# Fitting a helical minibinder to an acidic site on a DUF3168 protein

This site mixes exposed carboxylates with small nonpolar patches across strands and loops, so a binder must negotiate charge and packing on one surface. The target is a DUF3168 domain-containing protein from Rhizobiaceae, and the binder is a 67-residue minibinder that meets it with two helices. All structures and binding changes here are computed predictions, not experimental observations.

Target sequence: MSDASFELQVAIVALLKNDPTLTALIGGRVYDHVPRDPATNKVTATFPYVSLGPDQELPEAADCVRATEFALQIDAWSREPGFPEVKKVARAVEDALHEVEFPLPGNAMVYFEYDGRRVFRDPDGLTSQAAMTFRAGIDKA

Starting binder: SRIAELEKALREVRNRIAFFMRPYKEYRAKRRLTPEQAKSLKYVIAALRKFRAERYELRRQLREARQ

A model of the two together, with the target as the first chain:
Amino acid sequence: MSDASFELQVAIVALLKNDPTLTALIGGRVYDHVPRDPATNKVTATFPYVSLGPDQELPEAADCVRATEFALQIDAWSREPGFPEVKKVARAVEDALHEVEFPLPGNAMVYFEYDGRRVFRDPDGLTSQAAMTFRAGIDKA
Amino acid sequence: SRIAELEKALREVRNRIAFFMRPYKEYRAKRRLTPEQAKSLKYVIAALRKFRAERYELRRQLREARQ
């Protein structure tokens, strides 16, 4: 497991929890592990919220001359009718991570790019999701 | 003004980052690199790291100036 992936997650969570536009929509509801009722496995989080989706370290195509690359997913969730709220939350996430840059212990960011978003309704018919994808390249400092 | 100077510098560094992202993406897509291309990629990575650090500092200074 790359220390860079952990450091990047910590930085992302801090940025999202401290962004005024996003927090006006979701408060501090940024979850690595979405709260669920263990008996029913139903989400107990207040909507709207943001969750950290899977990340993936991408294979190196060439040896040590390229940055270590990651694909990251961040999800926004809403139970308002239609897509306006989930789109608004997703835009606030994108804006909060615009031109992200932090000192990383032992690492330096080469790039961090928003790669797009998909918006859809979950099978339960009640929940809207915006699945946002980012790409990051991180080099040893 | 100081804000205008910082905004100009920020635009310039954003342009430099974009300039180096093009060759970075080209090399990233290749299966193999020649030794010359590998040397060039190391330079491109170093440039991106430098200019991203400059952008961060300029954004910090701009936030301060706008207080």

Each variant is compared with the parent sequence, the best design at that point.

## R to E at position 14

Binder R14, on helix 1, forms a salt bridge with target E99. The predicted verdict on glutamate here is greatly reduced binding. No reliable bound arrangement emerges, plausibly because attraction to E99 becomes repulsion. R14 stays.

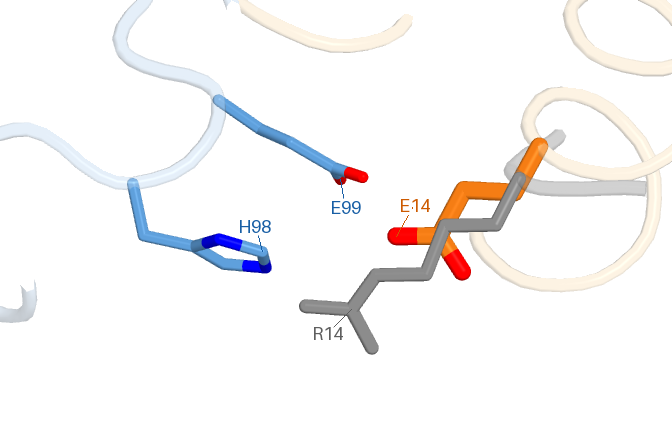
R to E at position 14 near target H98 and E99, with the old side chain gray, the new one orange and target residues blue. Each close-up shows one of several predicted models, with close polar atoms joined by dashes; only those that persist from model to model count as bonds in the text.

## R to Y at position 52

Binder R52, on helix 2, pairs with target E101, hydrogen-bonds to the V100 backbone and lies against M109, V110 and Y111. The tyrosine variant shows essentially unchanged predicted binding. Its ring rests on target Y111, and aromatic packing may offset the lost contacts. The parent sequence keeps R52.

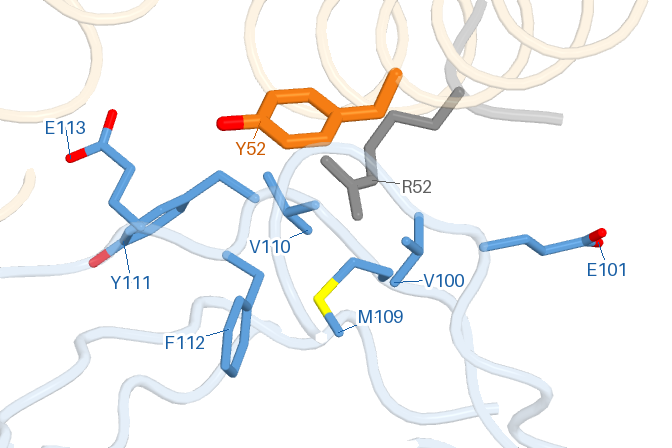
R to Y at position 52, with target V100, E101 and M109 through E113.

## R to F at position 55

Binder R55, on helix 2, lies against target E99 and forms a salt bridge with it. After the mutation to phenylalanine, the binder is predicted to bind tighter. The ring still packs against E99, while binder Y56 gains a hydrogen bond to the target's V100 backbone. Binder R52 shifts its hydrogen bond to the target's V110 backbone and loses its salt bridge. Ring packing and this rearrangement may outweigh the lost charge pairs. F55 is carried forward.

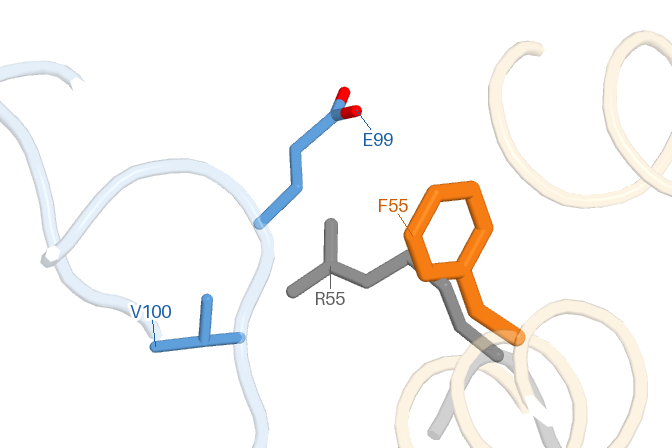
R to F at position 55, with target E99 and V100.

## F to A at position 55

Binder F55 rests on target E99. With alanine in its place, the computed affinity moves downward. A55 touches target E101 instead, and binder R52 and Y56 lose their hydrogen bonds to the target backbone. A methyl group is probably too small to support that arrangement. F55 stays.

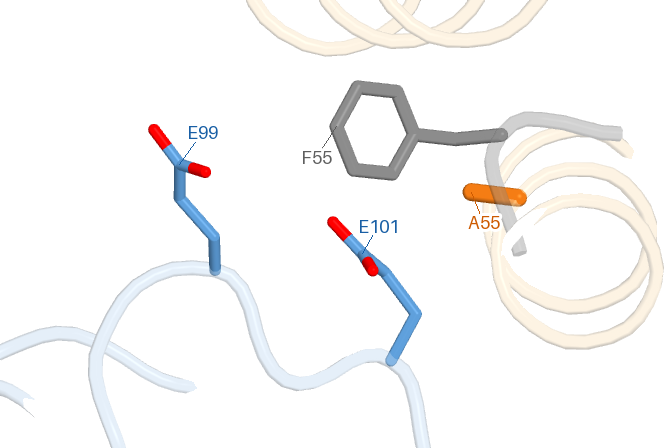
F to A at position 55, with target E99 and E101.

## R to M at position 32

Binder R32 sits in the loop between the helices, without lasting contact with the target. It would seem that methionine leaves predicted affinity lower. M32 also has no lasting contact, so the contacts do not explain the result. R32 stays.

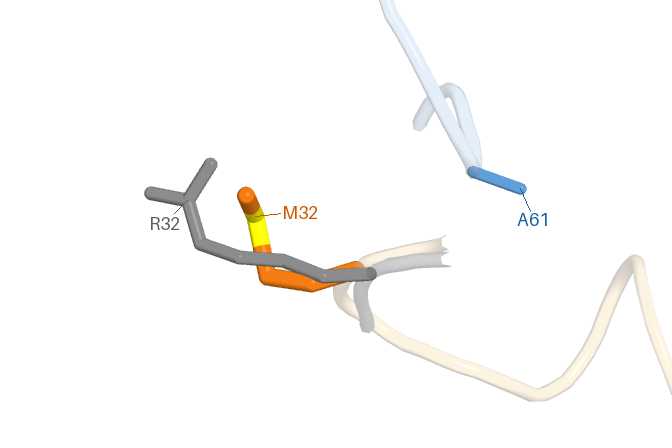
R to M at position 32, with target A61.

## M to V at position 21

Binder M21, on helix 1, packs against target Y111. The computed verdict on valine is reduced binding. V21 only grazes target Y111 and E113, and several hydrogen bonds disappear, including that from binder Y24 to target E69. The short, branched side chain probably lacks methionine's reach. M21 stays.

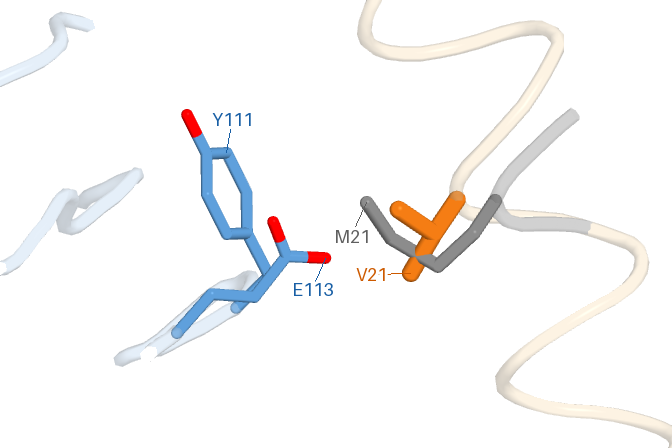
M to V at position 21, with target Y111 and E113.

## R to Y at position 59

Binder R59, on helix 2, forms a salt bridge with target E99 and hydrogen-bonds to its backbone. The tyrosine variant shows much poorer predicted binding. Y59 finds no stable partner, likely because a neutral ring cannot reproduce arginine's hold on both carboxylate and backbone. R59 stays.

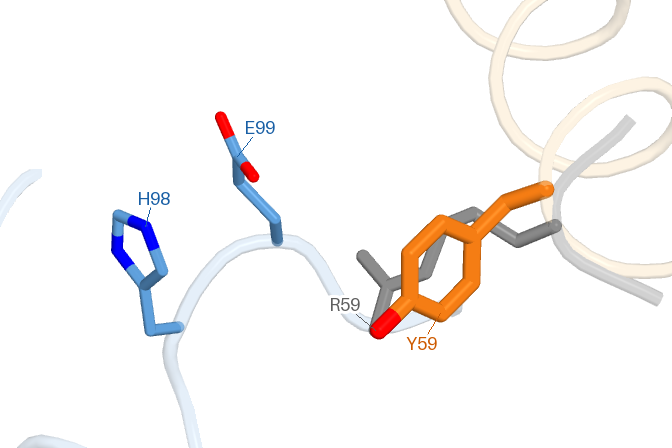
R to Y at position 59, with target H98 and E99.

## Y to R at position 56

Binder Y56, on helix 2, lies against target V100 and E101 and hydrogen-bonds to the V100 backbone. After the mutation to arginine, the binder is expected to bind far more loosely. Its placement becomes uncertain, leaving no contacts to interpret. Despite the nearby acids, ring packing may matter more here than positive charge. The mutation is dropped.

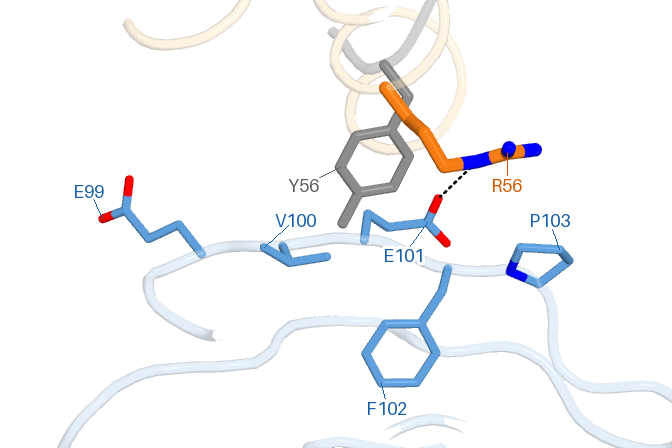
Y to R at position 56, with target E99 through P103.

## F to Y at position 55

Binder F55 packs against target E99, and tyrosine adds a hydroxyl to that ring. Under this mutation, the modelled affinity moves downward. Y55 keeps the packing and hydrogen-bonds to E99, while binder R49 loses its bond to the target's K140 backbone. The new hydrogen bond may not repay the cost of stripping water from the hydroxyl and carboxylate. F55 stays.

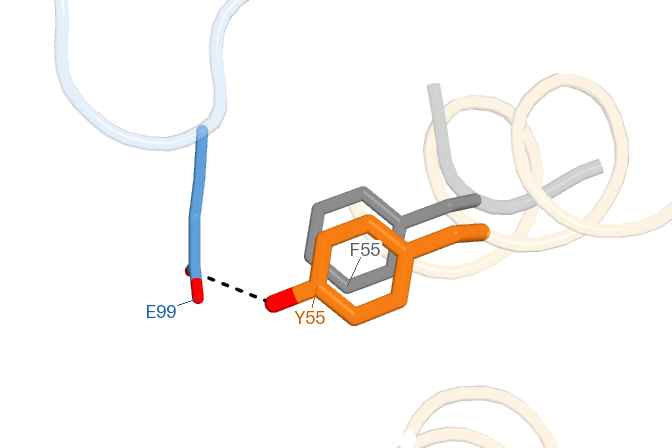
F to Y at position 55, with target E99.

## R to H at position 59

Binder R59 holds both the side chain and backbone of target E99. It would seem that histidine leaves predicted affinity lower. H59 hardly reaches E99. Together with the tyrosine variant at this position, this suggests a need for length and positive charge. R59 stays.

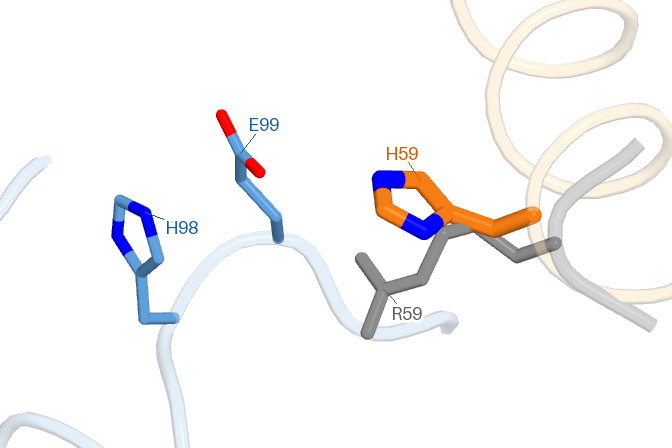
R to H at position 59, with target H98 and E99.

## R to M at position 28

Binder R28, on helix 1, lies along target E69 and forms a salt bridge with it. The predicted verdict on methionine is roughly unchanged binding. M28 packs against target A67 and E69, so nonpolar contact may compensate for the missing charge pair. The parent sequence keeps R28.

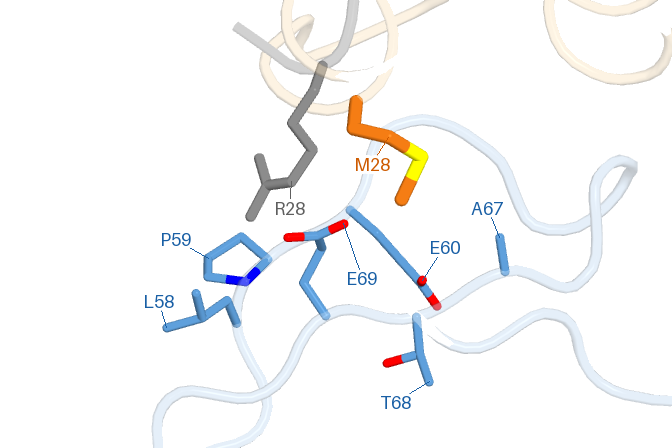
R to M at position 28, with target L58 through E60 and A67 through E69.

## R to Q at position 52

Binder R52 now rests on target M109 and hydrogen-bonds to the V110 backbone. The glutamine variant shows much poorer computed binding. Q52 keeps the hydrogen bond but loses the packing. Since neutral tyrosine is tolerated, although in an earlier parent sequence, lost packing seems a likelier cause than charge alone. R52 stays.

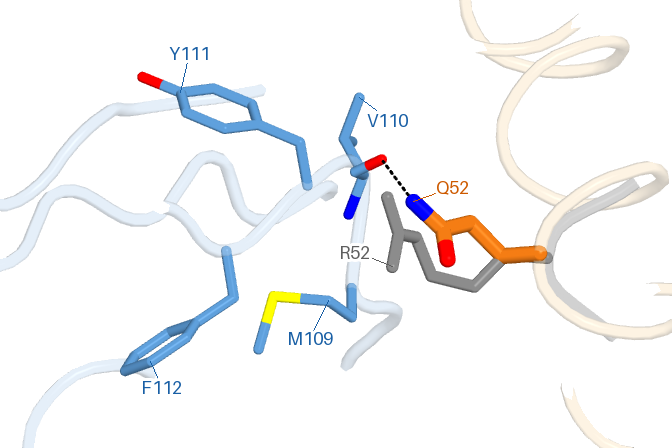
R to Q at position 52, with target M109 through F112.

## R to E at position 49

Binder R49, on helix 2, packs against target A108 and D139, forms a salt bridge with D139 and hydrogen-bonds to the K140 backbone. After the mutation to glutamate, the binder is predicted to bind more loosely. It sits differently on the target, with E49 against target C64. Repulsion from D139 may drive the shift. R49 stays.

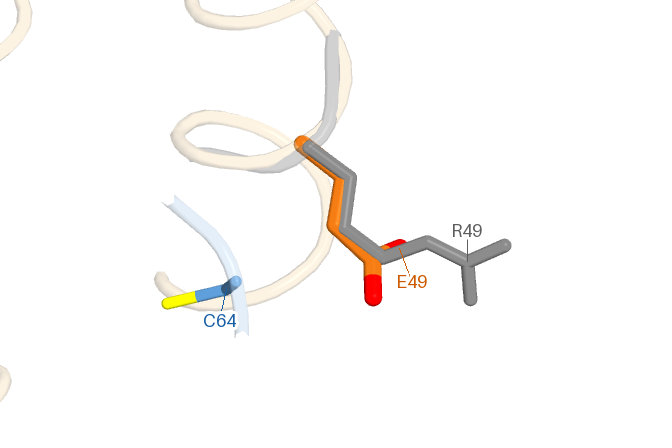
R to E at position 49, with target C64 and the old binder superimposed on the new pose.

## K to R at position 42

Binder K42, on helix 2, only brushes target V65. With arginine there, the predicted affinity moves upward. R42 packs against V65, hydrogen-bonds to its backbone and forms a salt bridge with target D139. Binder R28 also gains a hydrogen bond to target Y111. The broad guanidinium group probably links partners that lysine's amine cannot span. R42 is carried forward.

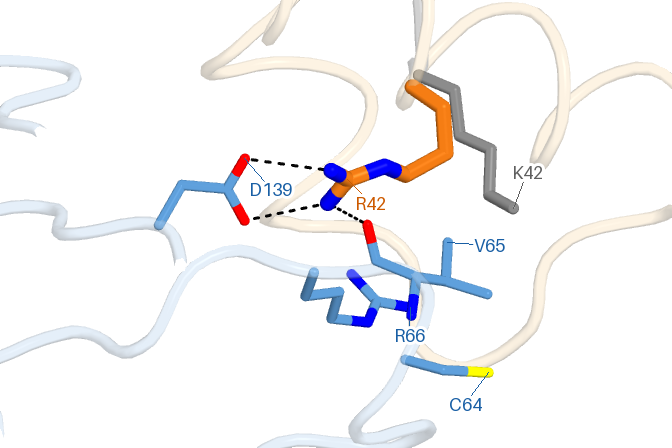
K to R at position 42, with target C64, V65, R66 and D139.

## R to S at position 52

Binder R52 still contacts target M109 and the V110 backbone. It would seem that serine leaves predicted affinity far lower. No dependable model of the complex results, but the outcome fits the inference that this position needs a large side chain. R52 stays.

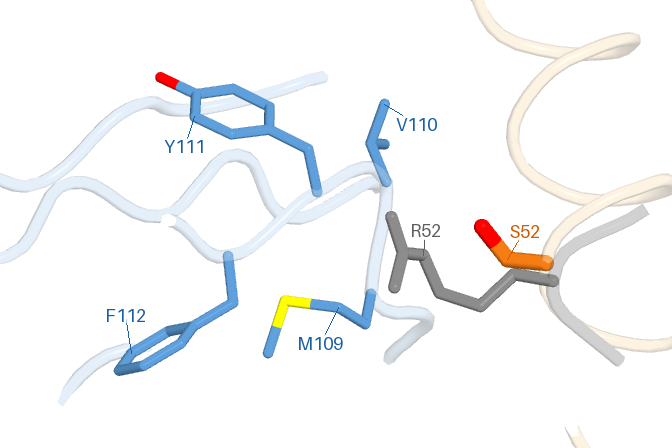
R to S at position 52, with target M109 through F112.

## Y to F at position 56

Binder Y56 packs against target V100 and E101 and hydrogen-bonds to the V100 backbone. The computed verdict on phenylalanine is improved binding. F56 gives up that bond and extends its packing to target E99. Elsewhere, binder R28 exchanges its bond to target Y111 for bonds to the P59 and A67 backbones, and no longer sits close to the like-charged target R135. The less polar ring may settle better against the loop, though the distant changes could contribute. F56 is carried forward.

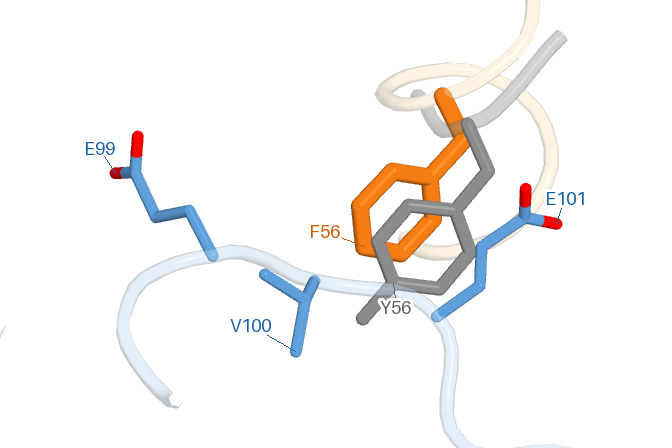
Y to F at position 56, with target E99, V100 and E101.

## F to A at position 56

Binder F56 spans target E99, V100 and E101. The alanine variant shows much poorer predicted binding. A56 reaches only E101, which suggests that the ring's broad surface matters here. F56 stays.

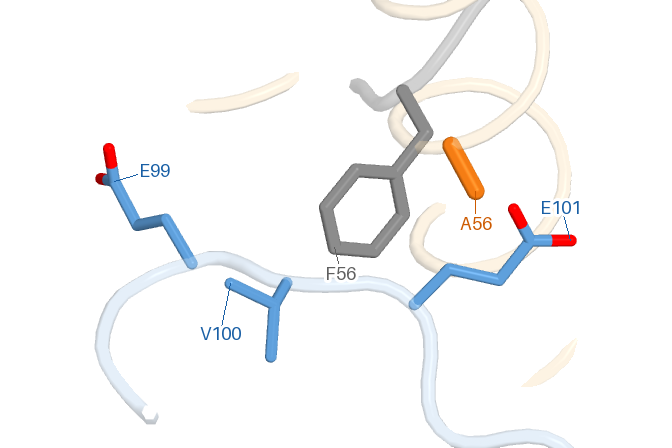
F to A at position 56, with target E99, V100 and E101.

## The final design and what the target favors

The best design combines R to F at position 55, K to R at position 42 and Y to F at position 56. It is predicted to bind far better than the starting binder, and its interface is modelled with confidence.

Final binder: SRIAELEKALREVRNRIAFFMRPYKEYRAKRRLTPEQAKSLRYVIAALRKFRAEFFELRRQLREARQ

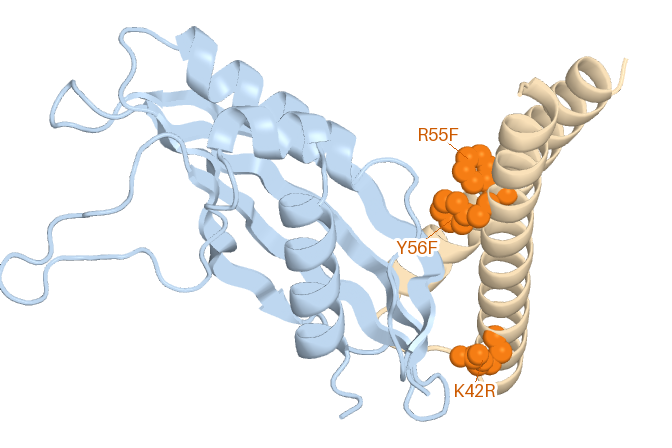
The final complex, with the target pale blue, the binder pale orange and side chains that differ from the start as orange spheres.

The predictions favor phenylalanine at binder positions 55 and 56, packed against the target loop from E99 to E101. Around these rings they favor arginine, with binder positions 14 and 59 pairing with target E99, and positions 42 and 49 with target D139. Position 21 suits a long nonpolar side chain that reaches target Y111. Position 52 appears to need bulk against the target strand from M109 to Y111, and position 28 accepts arginine or methionine. Binder Y24, K25, L33, L41, I45 and L48 also contact the target, but their preferences are untested.

The predictions disfavor glutamate at binder positions 14 and 49, smaller side chains at 21, 55 and 56, glutamine or serine at 52, tyrosine or histidine at 59 and, for unclear reasons, methionine at 32. They also caution against answering every acid with a polar partner: at positions 55 and 56, a plain aromatic ring fares better than either arginine or tyrosine.